Shaping a minibinder against a STAS domain

The surface our binder covers is mostly helical, a patch of leucines and alanines with a phenylalanine on a neighboring loop and a few acidic side chains. It belongs to a STAS domain-containing protein from a Gammaproteobacteria bacterium.

Here is the target: MRRAEVAEPEPTRLRAAGPGSYLLEGRLVFGTAARLLAEGEAAFAGERGVVVDLSGVTRADSAGLALLLEWSLTARSAGREIRYRNLPAEITALATLAEVRTLLE

And here is the starting minibinder, 71 residues long: SKKEEREKRMYIILNLFIAFFMLKDGDLTEETEKKIKNLGLPELLEIAQKYSEKYQDVDKSFKKLFKKVLQ

The two are predicted to dock like this:
Amino acid sequence: MRRAEVAEPEPTRLRAAGPGSYLLEGRLVFGTAARLLAEGEAAFAGERGVVVDLSGVTRADSAGLALLLEWSLTARSAGREIRYRNLPAEITALATLAEVRTLLE
Amino acid sequence: SKKEEREKRMYIILNLFIAFFMLKDGDLTEETEKKIKNLGLPELLEIAQKYSEKYQDVDKSFKKLFKKVLQ
């Protein structure tokens, strides 16, 4: 008996899409943010500039926004650039309301 | 209705603040998600204040913006 297909929407992950280029897929929520944080720290290490495309994100909440902010602030401290593309409307709305939009730029 | 919008805004901001620091502590999990999602504003405020005291020297830009909104 197998049930794997029923329980598996698109997997949540950070995927390399070229030099310094990444695609973020799936759900950016409390249950996934810590794993994604670790994945980004490993992937972005040694990169001088990083672009993360969020067009594959299907859901995001405050933990998702916290993830993106932590990546941005860590990059700034390391002298590294990080840019986000195709921010989900949920993230844009949360960032605007919390007045942290400029920290993602 | 204006009152409800302010409370929703406060809820969102407090959740962000708590999630941000739980992420830094390594405490952001499905278990803590369930706990946080069931809390009201007074409990969220208490948790956020504890983190604010714990992380006095973390990113001043973030703390400055967050403090402004919590007023």
């Amino acid at each position: 008996m197998r049930r794997a297909e029923v329980a598996e929407p698109e997997p949540t992950r950070l995927r390399a899409a070229g030099p310094g280029s990444y695609l973020l897929e799936g759900r950016l929520v409390f249950g996934t943010a810590a794993r994604l944080l670790a994945e980004g720290e490993a992937a972005f290490a040694g990169e001088r500039g990083v672009v993360v495309d969020l067009s594959g994100v299907t859901r995001a909440d405050s933990a998702g926004l916290a993830l993106l902010l932590e990546w941005s602030l860590t990059a700034r401290s390391a002298g590294r650039e990080i840019r986000y593309r195709n921010l989900p409307a949920e993230i844009t709305a949360l960032a605007t309301l919390a007045e942290v939009r400029t920290l993602l730029e | 209705s204006k009152k409800e919008e302010r409370e929703k805004r406060m809820y969102i901001i407090l959740n962000l603040f708590i999630a941000f620091f739980m992420l830094k502590d390594g405490d952001l999990t499905e278990e803590t998600e369930k706990k946080i999602k069931n809390l009201g504003l007074p409990e969220l405020l208490e948790i956020a204040q504890k983190y604010s005291e714990k992380y006095q020297d973390v990113d001043k830009s973030f703390k400055k913006l967050f403090k402004k909104v919590l007023q």

Every structure and binding outcome here is a prediction, with no measurement behind it. Each variant is built on the best design so far and compared with it, and only improvements carry forward.

We begin with leucine 28 to phenylalanine, and the binder bearing it is predicted to badly underperform the starting design. This loop leucine rests against the target's Phe30. The variant has no reliable docked position, perhaps because the ring is too bulky there.

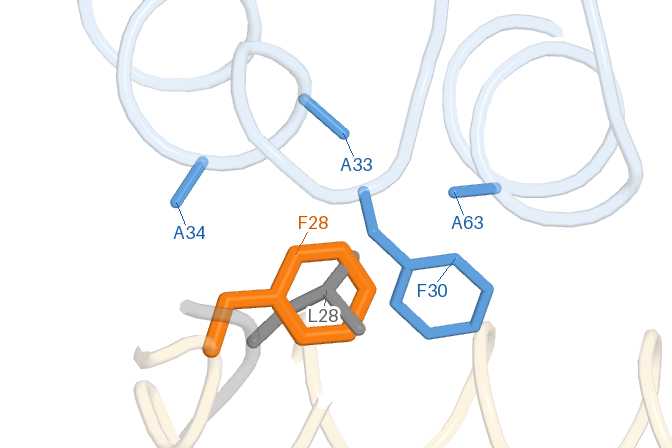
Leucine 28 to phenylalanine near target Phe30 and Ala63, with the old side chain gray, the new one orange and target residues blue. Dashes in these pictures mark polar contacts in a single prediction; the text goes by what most predictions agree on, which may be fewer bonds.

If leucine 16 to asparagine and phenylalanine 20 to valine are introduced together, we expect a far looser partner. These first-helix residues cover the target's Ala66 and Leu69, among others. Making one polar and shrinking the other plausibly strips that hydrophobic cover, and no convincing complex emerges.

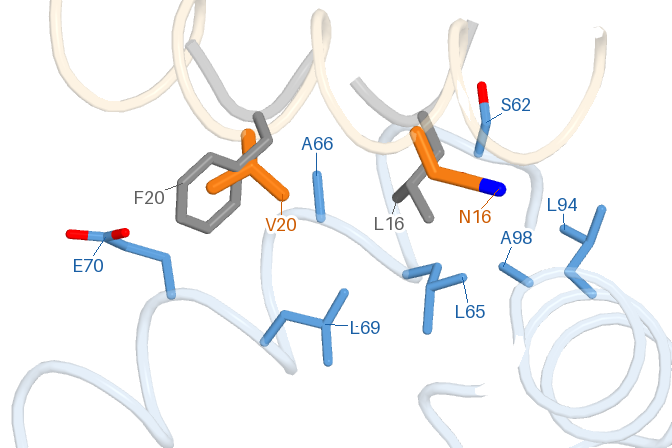
Leucine 16 to asparagine and phenylalanine 20 to valine, with target Leu65, Ala66 and Leu69.

In this model, isoleucine 13 to glutamate with asparagine 15 to isoleucine improves binding, so both first-helix mutations stay. Position 13 loosens its hold on the target's Ala98, while 15 still just grazes Phe30 and Ser62. The binder's Lys37 gains contact with target Phe30, but its Arg9 loses a salt bridge to Glu99. These shifts don't clearly explain the gain.

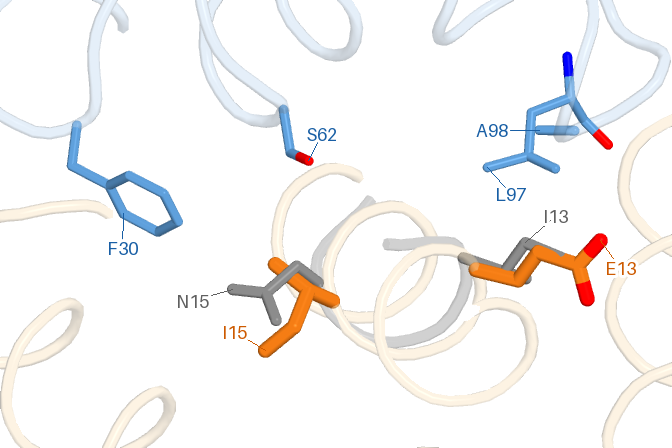
Isoleucine 13 to glutamate and asparagine 15 to isoleucine, with target Phe30, Ser62, Leu97 and Ala98.

The binder bearing leucine 16 to serine and leucine 28 to arginine is predicted to fall far behind. Leu16 lies against the target's Ser62, Leu65 and Ala66, and Leu28 against Phe30 and Ala63. With both made polar, the model cannot place the binder confidently; either could be responsible.

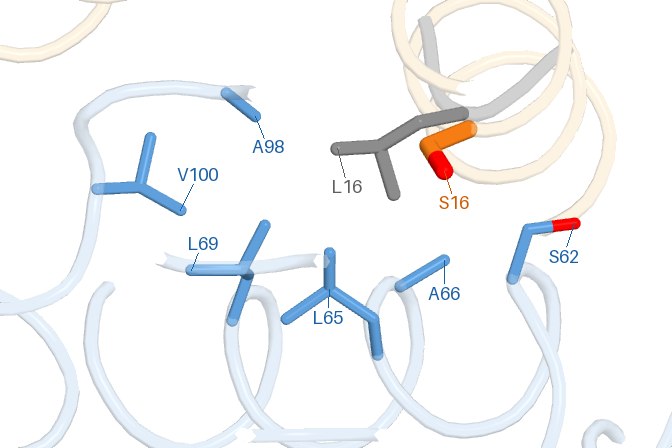
Leucine 16 to serine, with target Ser62, Leu65 and Ala66.

With phenylalanine 20 to tyrosine, the target is expected to find a tighter partner, and we keep it. The ring still covers the target's Ala66, Leu69, Glu70 and Leu73, and the added hydroxyl makes a hydrogen bond to Glu70, a likely source of the gain.

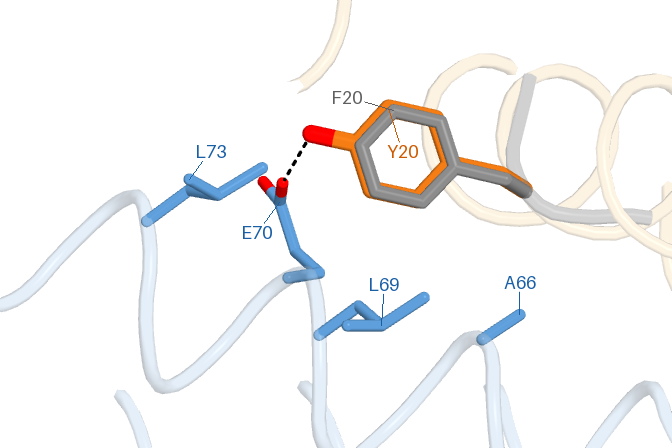
Phenylalanine 20 to tyrosine, with target Ala66, Leu69, Glu70 and Leu73.

In the model, leucine 65 to glutamate, in the binder's fourth helix, weakens binding. Both side chains touch the target's Val100, but glutamate brings a negative charge close to Glu99, which probably repels it.

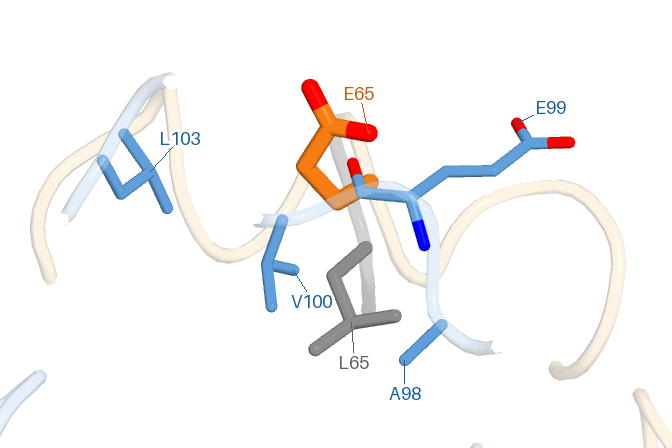
Binder leucine 65 to glutamate, with target Glu99 and Val100.

The variant with leucine 28 to valine is predicted to underperform the best design so far. The shorter side chain keeps the target's Phe30 but no longer reaches Ala63. Taken with the phenylalanine result, this suggests a site sized for leucine.

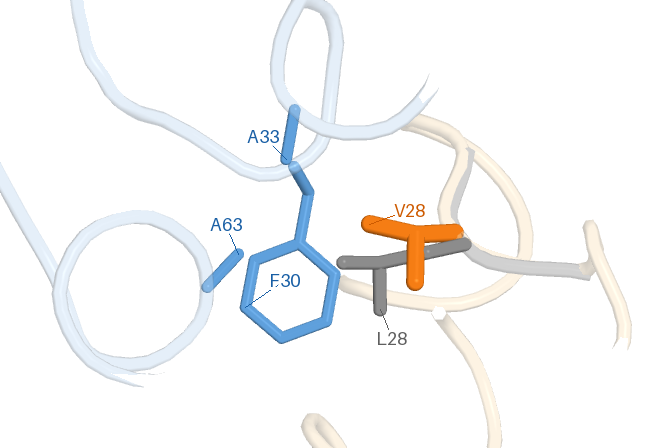
Leucine 28 to valine, with target Phe30 and Ala63.

Put in leucine 23 to methionine, and we expect a looser partner. This first-helix leucine nestles among the target's Ala33, Ala34, Leu37, Ala66 and Leu67. Methionine picks up Glu70 but gives up Ala33 and Ala34, so a branched side chain seems the better fit.

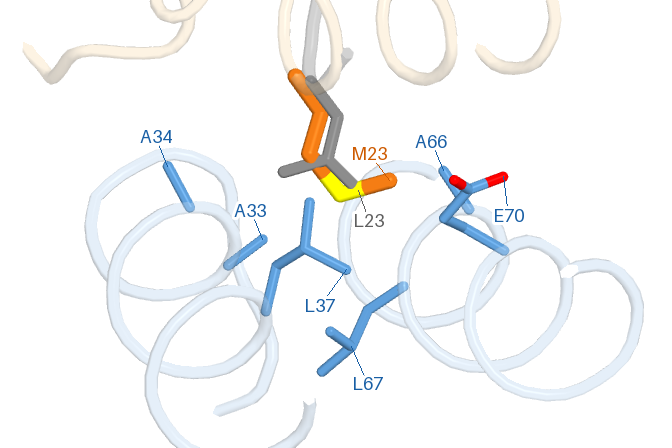
Leucine 23 to methionine, with target Ala33, Ala34, Leu37 and Glu70.

In this model, glutamate 33 to lysine leaves the binder much worse at binding. The second-helix glutamate leans on the target's Phe30, close to the negative Asp61. Reversing its charge ought to relieve repulsion, yet no dependable complex forms, and the contacts don't tell us why.

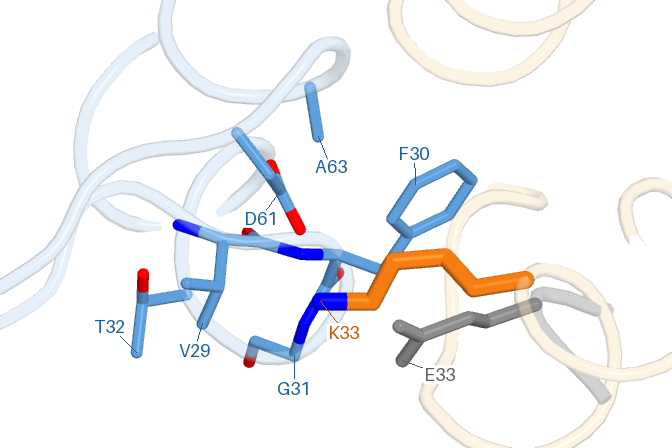
Glutamate 33 to lysine, laid onto the earlier design's pose, with target Phe30 and Asp61.

The binder bearing leucine 65 to methionine is predicted to perform like the best design so far, so leucine stays. Methionine keeps the contact with the target's Val100 and, unlike glutamate, adds no charge.

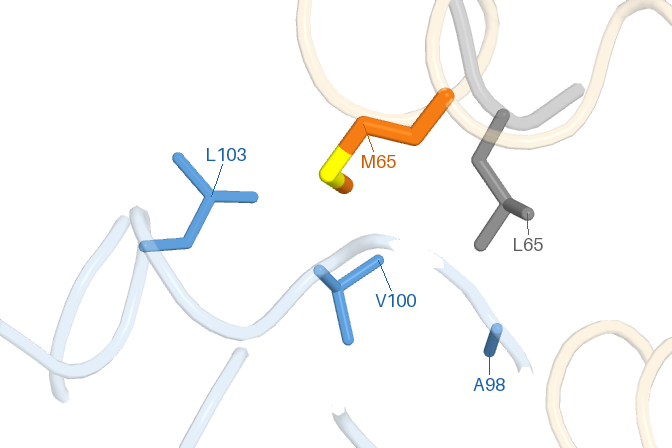
Binder leucine 65 to methionine, with target Ala98 and Val100.

If we make leucine 16 to isoleucine, the expected result is a tighter partner, and it carries forward. Branching nearer the backbone, isoleucine keeps the target's Leu65 and trades Ala66 and Leu69 for Ser62 and Leu94. The binder's own Leu65 now meets target Ala98, so the surfaces may simply mesh better.

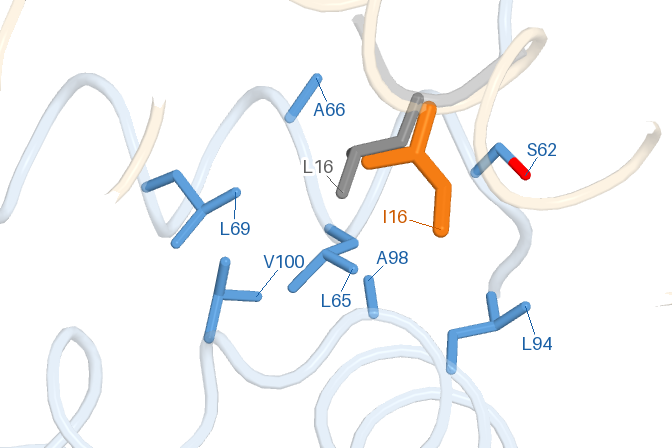
Leucine 16 to isoleucine, with target Ser62, Leu65, Leu69 and Leu94.

Modelled together, isoleucine 15 to leucine and glutamate 30 to asparagine appear to weaken binding. Position 15 slips off the target's Phe30, as does the binder's Ile36, and the shorter asparagine in the second helix only brushes Gly31. Thinner coverage of this target loop may be the cost, though we can't separate the mutations.

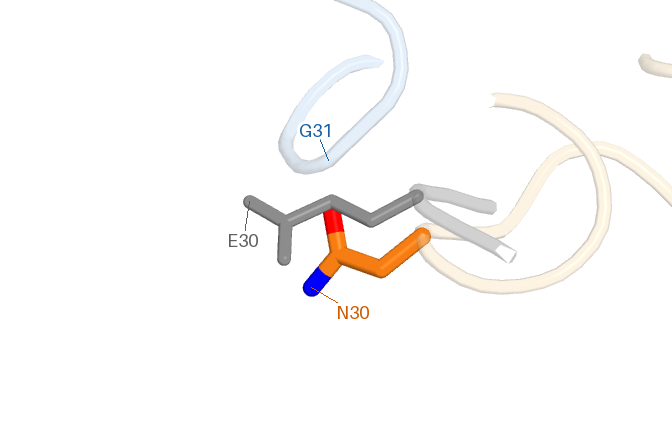
Binder glutamate 30 to asparagine, with target Gly31.

The variant carrying phenylalanine 62 to histidine is predicted to underperform. In the fourth helix, the smaller, more polar ring moves from the target's Leu69 to Leu73, and the binder's Asp59 and Leu65 lose their contacts. That leucine surface probably prefers a nonpolar ring.

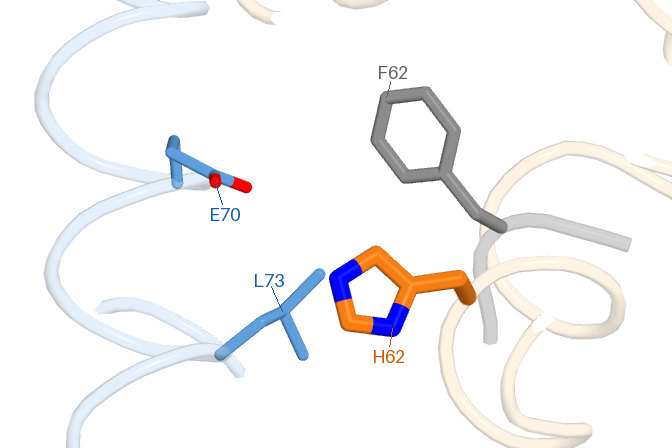
Phenylalanine 62 to histidine, with the old binder laid onto the new pose, near target Glu70 and Leu73.

With isoleucine 12 to glutamate, the target should find an essentially unchanged partner, by prediction, so isoleucine remains. Either side chain lies against the target's Leu97, suggesting that this first-helix position is exposed enough to tolerate a charge.

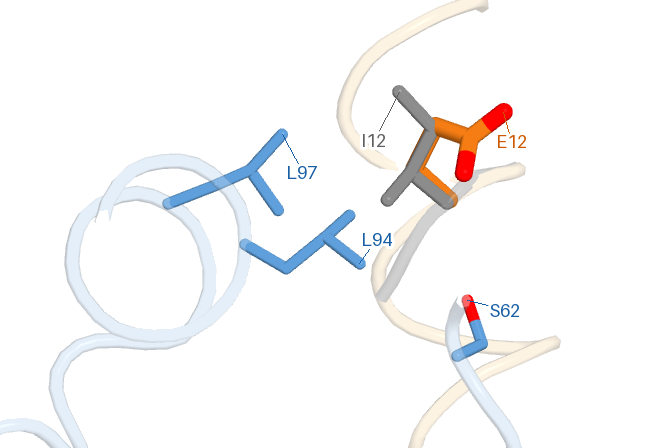
Isoleucine 12 to glutamate, with target Leu94 and Leu97.

In this model, serine 61 to threonine with leucine 65 to glycine improves binding, and both fourth-helix mutations are kept. Threonine retains the contact with the target's Leu103. Glycine nearly lets go of Ala98, which the binder's Ile16 now reaches. Removing bulk may let the helices settle, but neither mutation can take the credit alone.

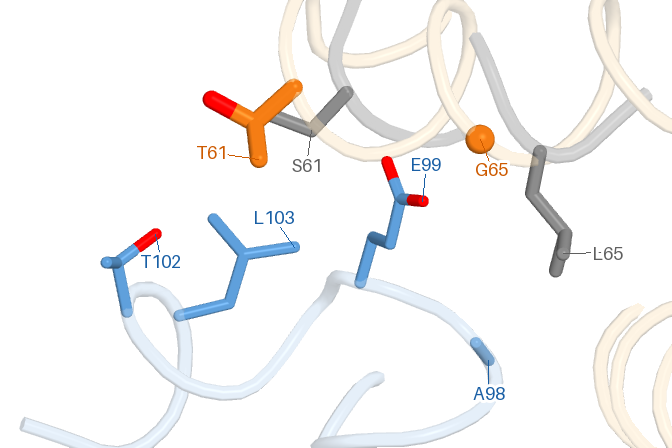
Serine 61 to threonine and leucine 65 to glycine, with target Ala98 and Leu103.

The binder bearing tyrosine 20 to aspartate and glutamate 30 to glutamine is predicted to do far worse, with no trustworthy placement. Aspartate removes the ring and would put a negative charge near the target's Glu70. That looks harsher than neutralizing the residue beside target Gly31, though they aren't tested apart.

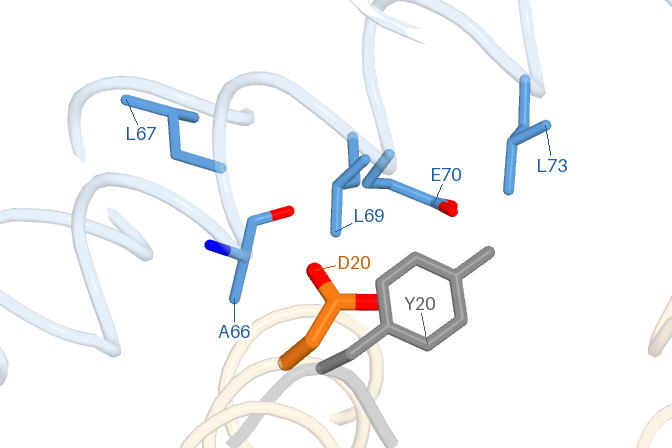
Tyrosine 20 to aspartate, laid onto the earlier design's pose, with target Leu69, Glu70 and Leu73.

If tyrosine 20 to tryptophan goes in, we expect a far looser partner. Tryptophan touches the same target residues, Ala66, Leu69, Glu70 and Leu73, and also hydrogen-bonds to Glu70. The contacts don't explain the drop, though the larger ring may strain the fit.

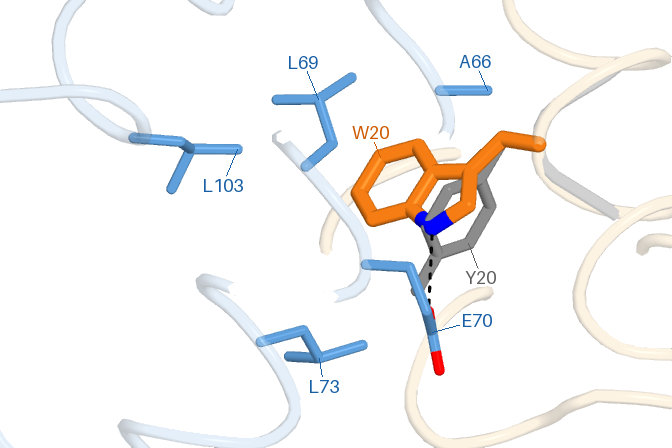
Tyrosine 20 to tryptophan, with target Ala66, Leu69, Glu70 and Leu73.

The best design overall therefore carries Glu13, Ile15, Ile16, Tyr20, Thr61 and Gly65. It is predicted to bind far better than the start, with a confidently modelled interface.

Its sequence is: SKKEEREKRMYIELIIFIAYFMLKDGDLTEETEKKIKNLGLPELLEIAQKYSEKYQDVDKTFKKGFKKVLQ

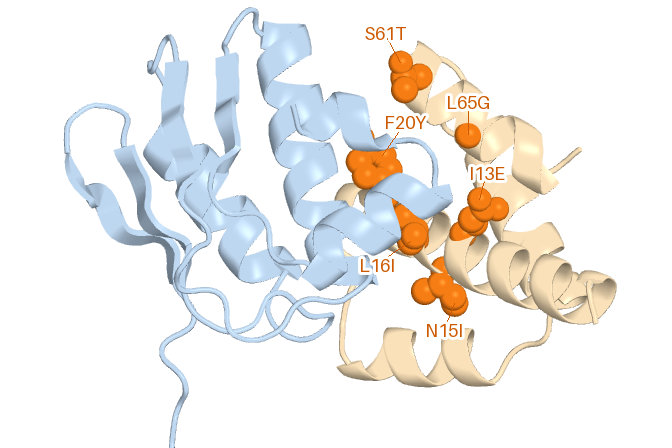
The whole final complex, with the target pale blue, the binder pale orange and side chains that differ from the start as orange spheres.

So what does this target want? The predictions favor a closely fitted hydrophobic face on the binder's first helix. That means isoleucine at 16 against the target's Leu65, Leu94 and Ala98, leucine at 23 among its alanines and leucines, and tyrosine at 20, covering Leu69 and Leu73 while hydrogen-bonding to Glu70.

They also favor surrounding the target's Phe30 with the binder's Leu28, Glu33, Ile36 and Lys37, keeping phenylalanine at 62, and pairing threonine at 61 with glycine at 65. The binder's Lys24 and Lys68 form salt bridges with target Glu70 and Glu99, although neither was varied. Position 12 appears forgiving.

They argue against larger rings at 20 or 28, valine at 28, methionine at 23, histidine at 62, lysine at 33 and a negative charge at 65. Polar replacements at 16, 20 and 28 also look unfavorable when they strip away the hydrophobic side chain, though those were tried only in pairs.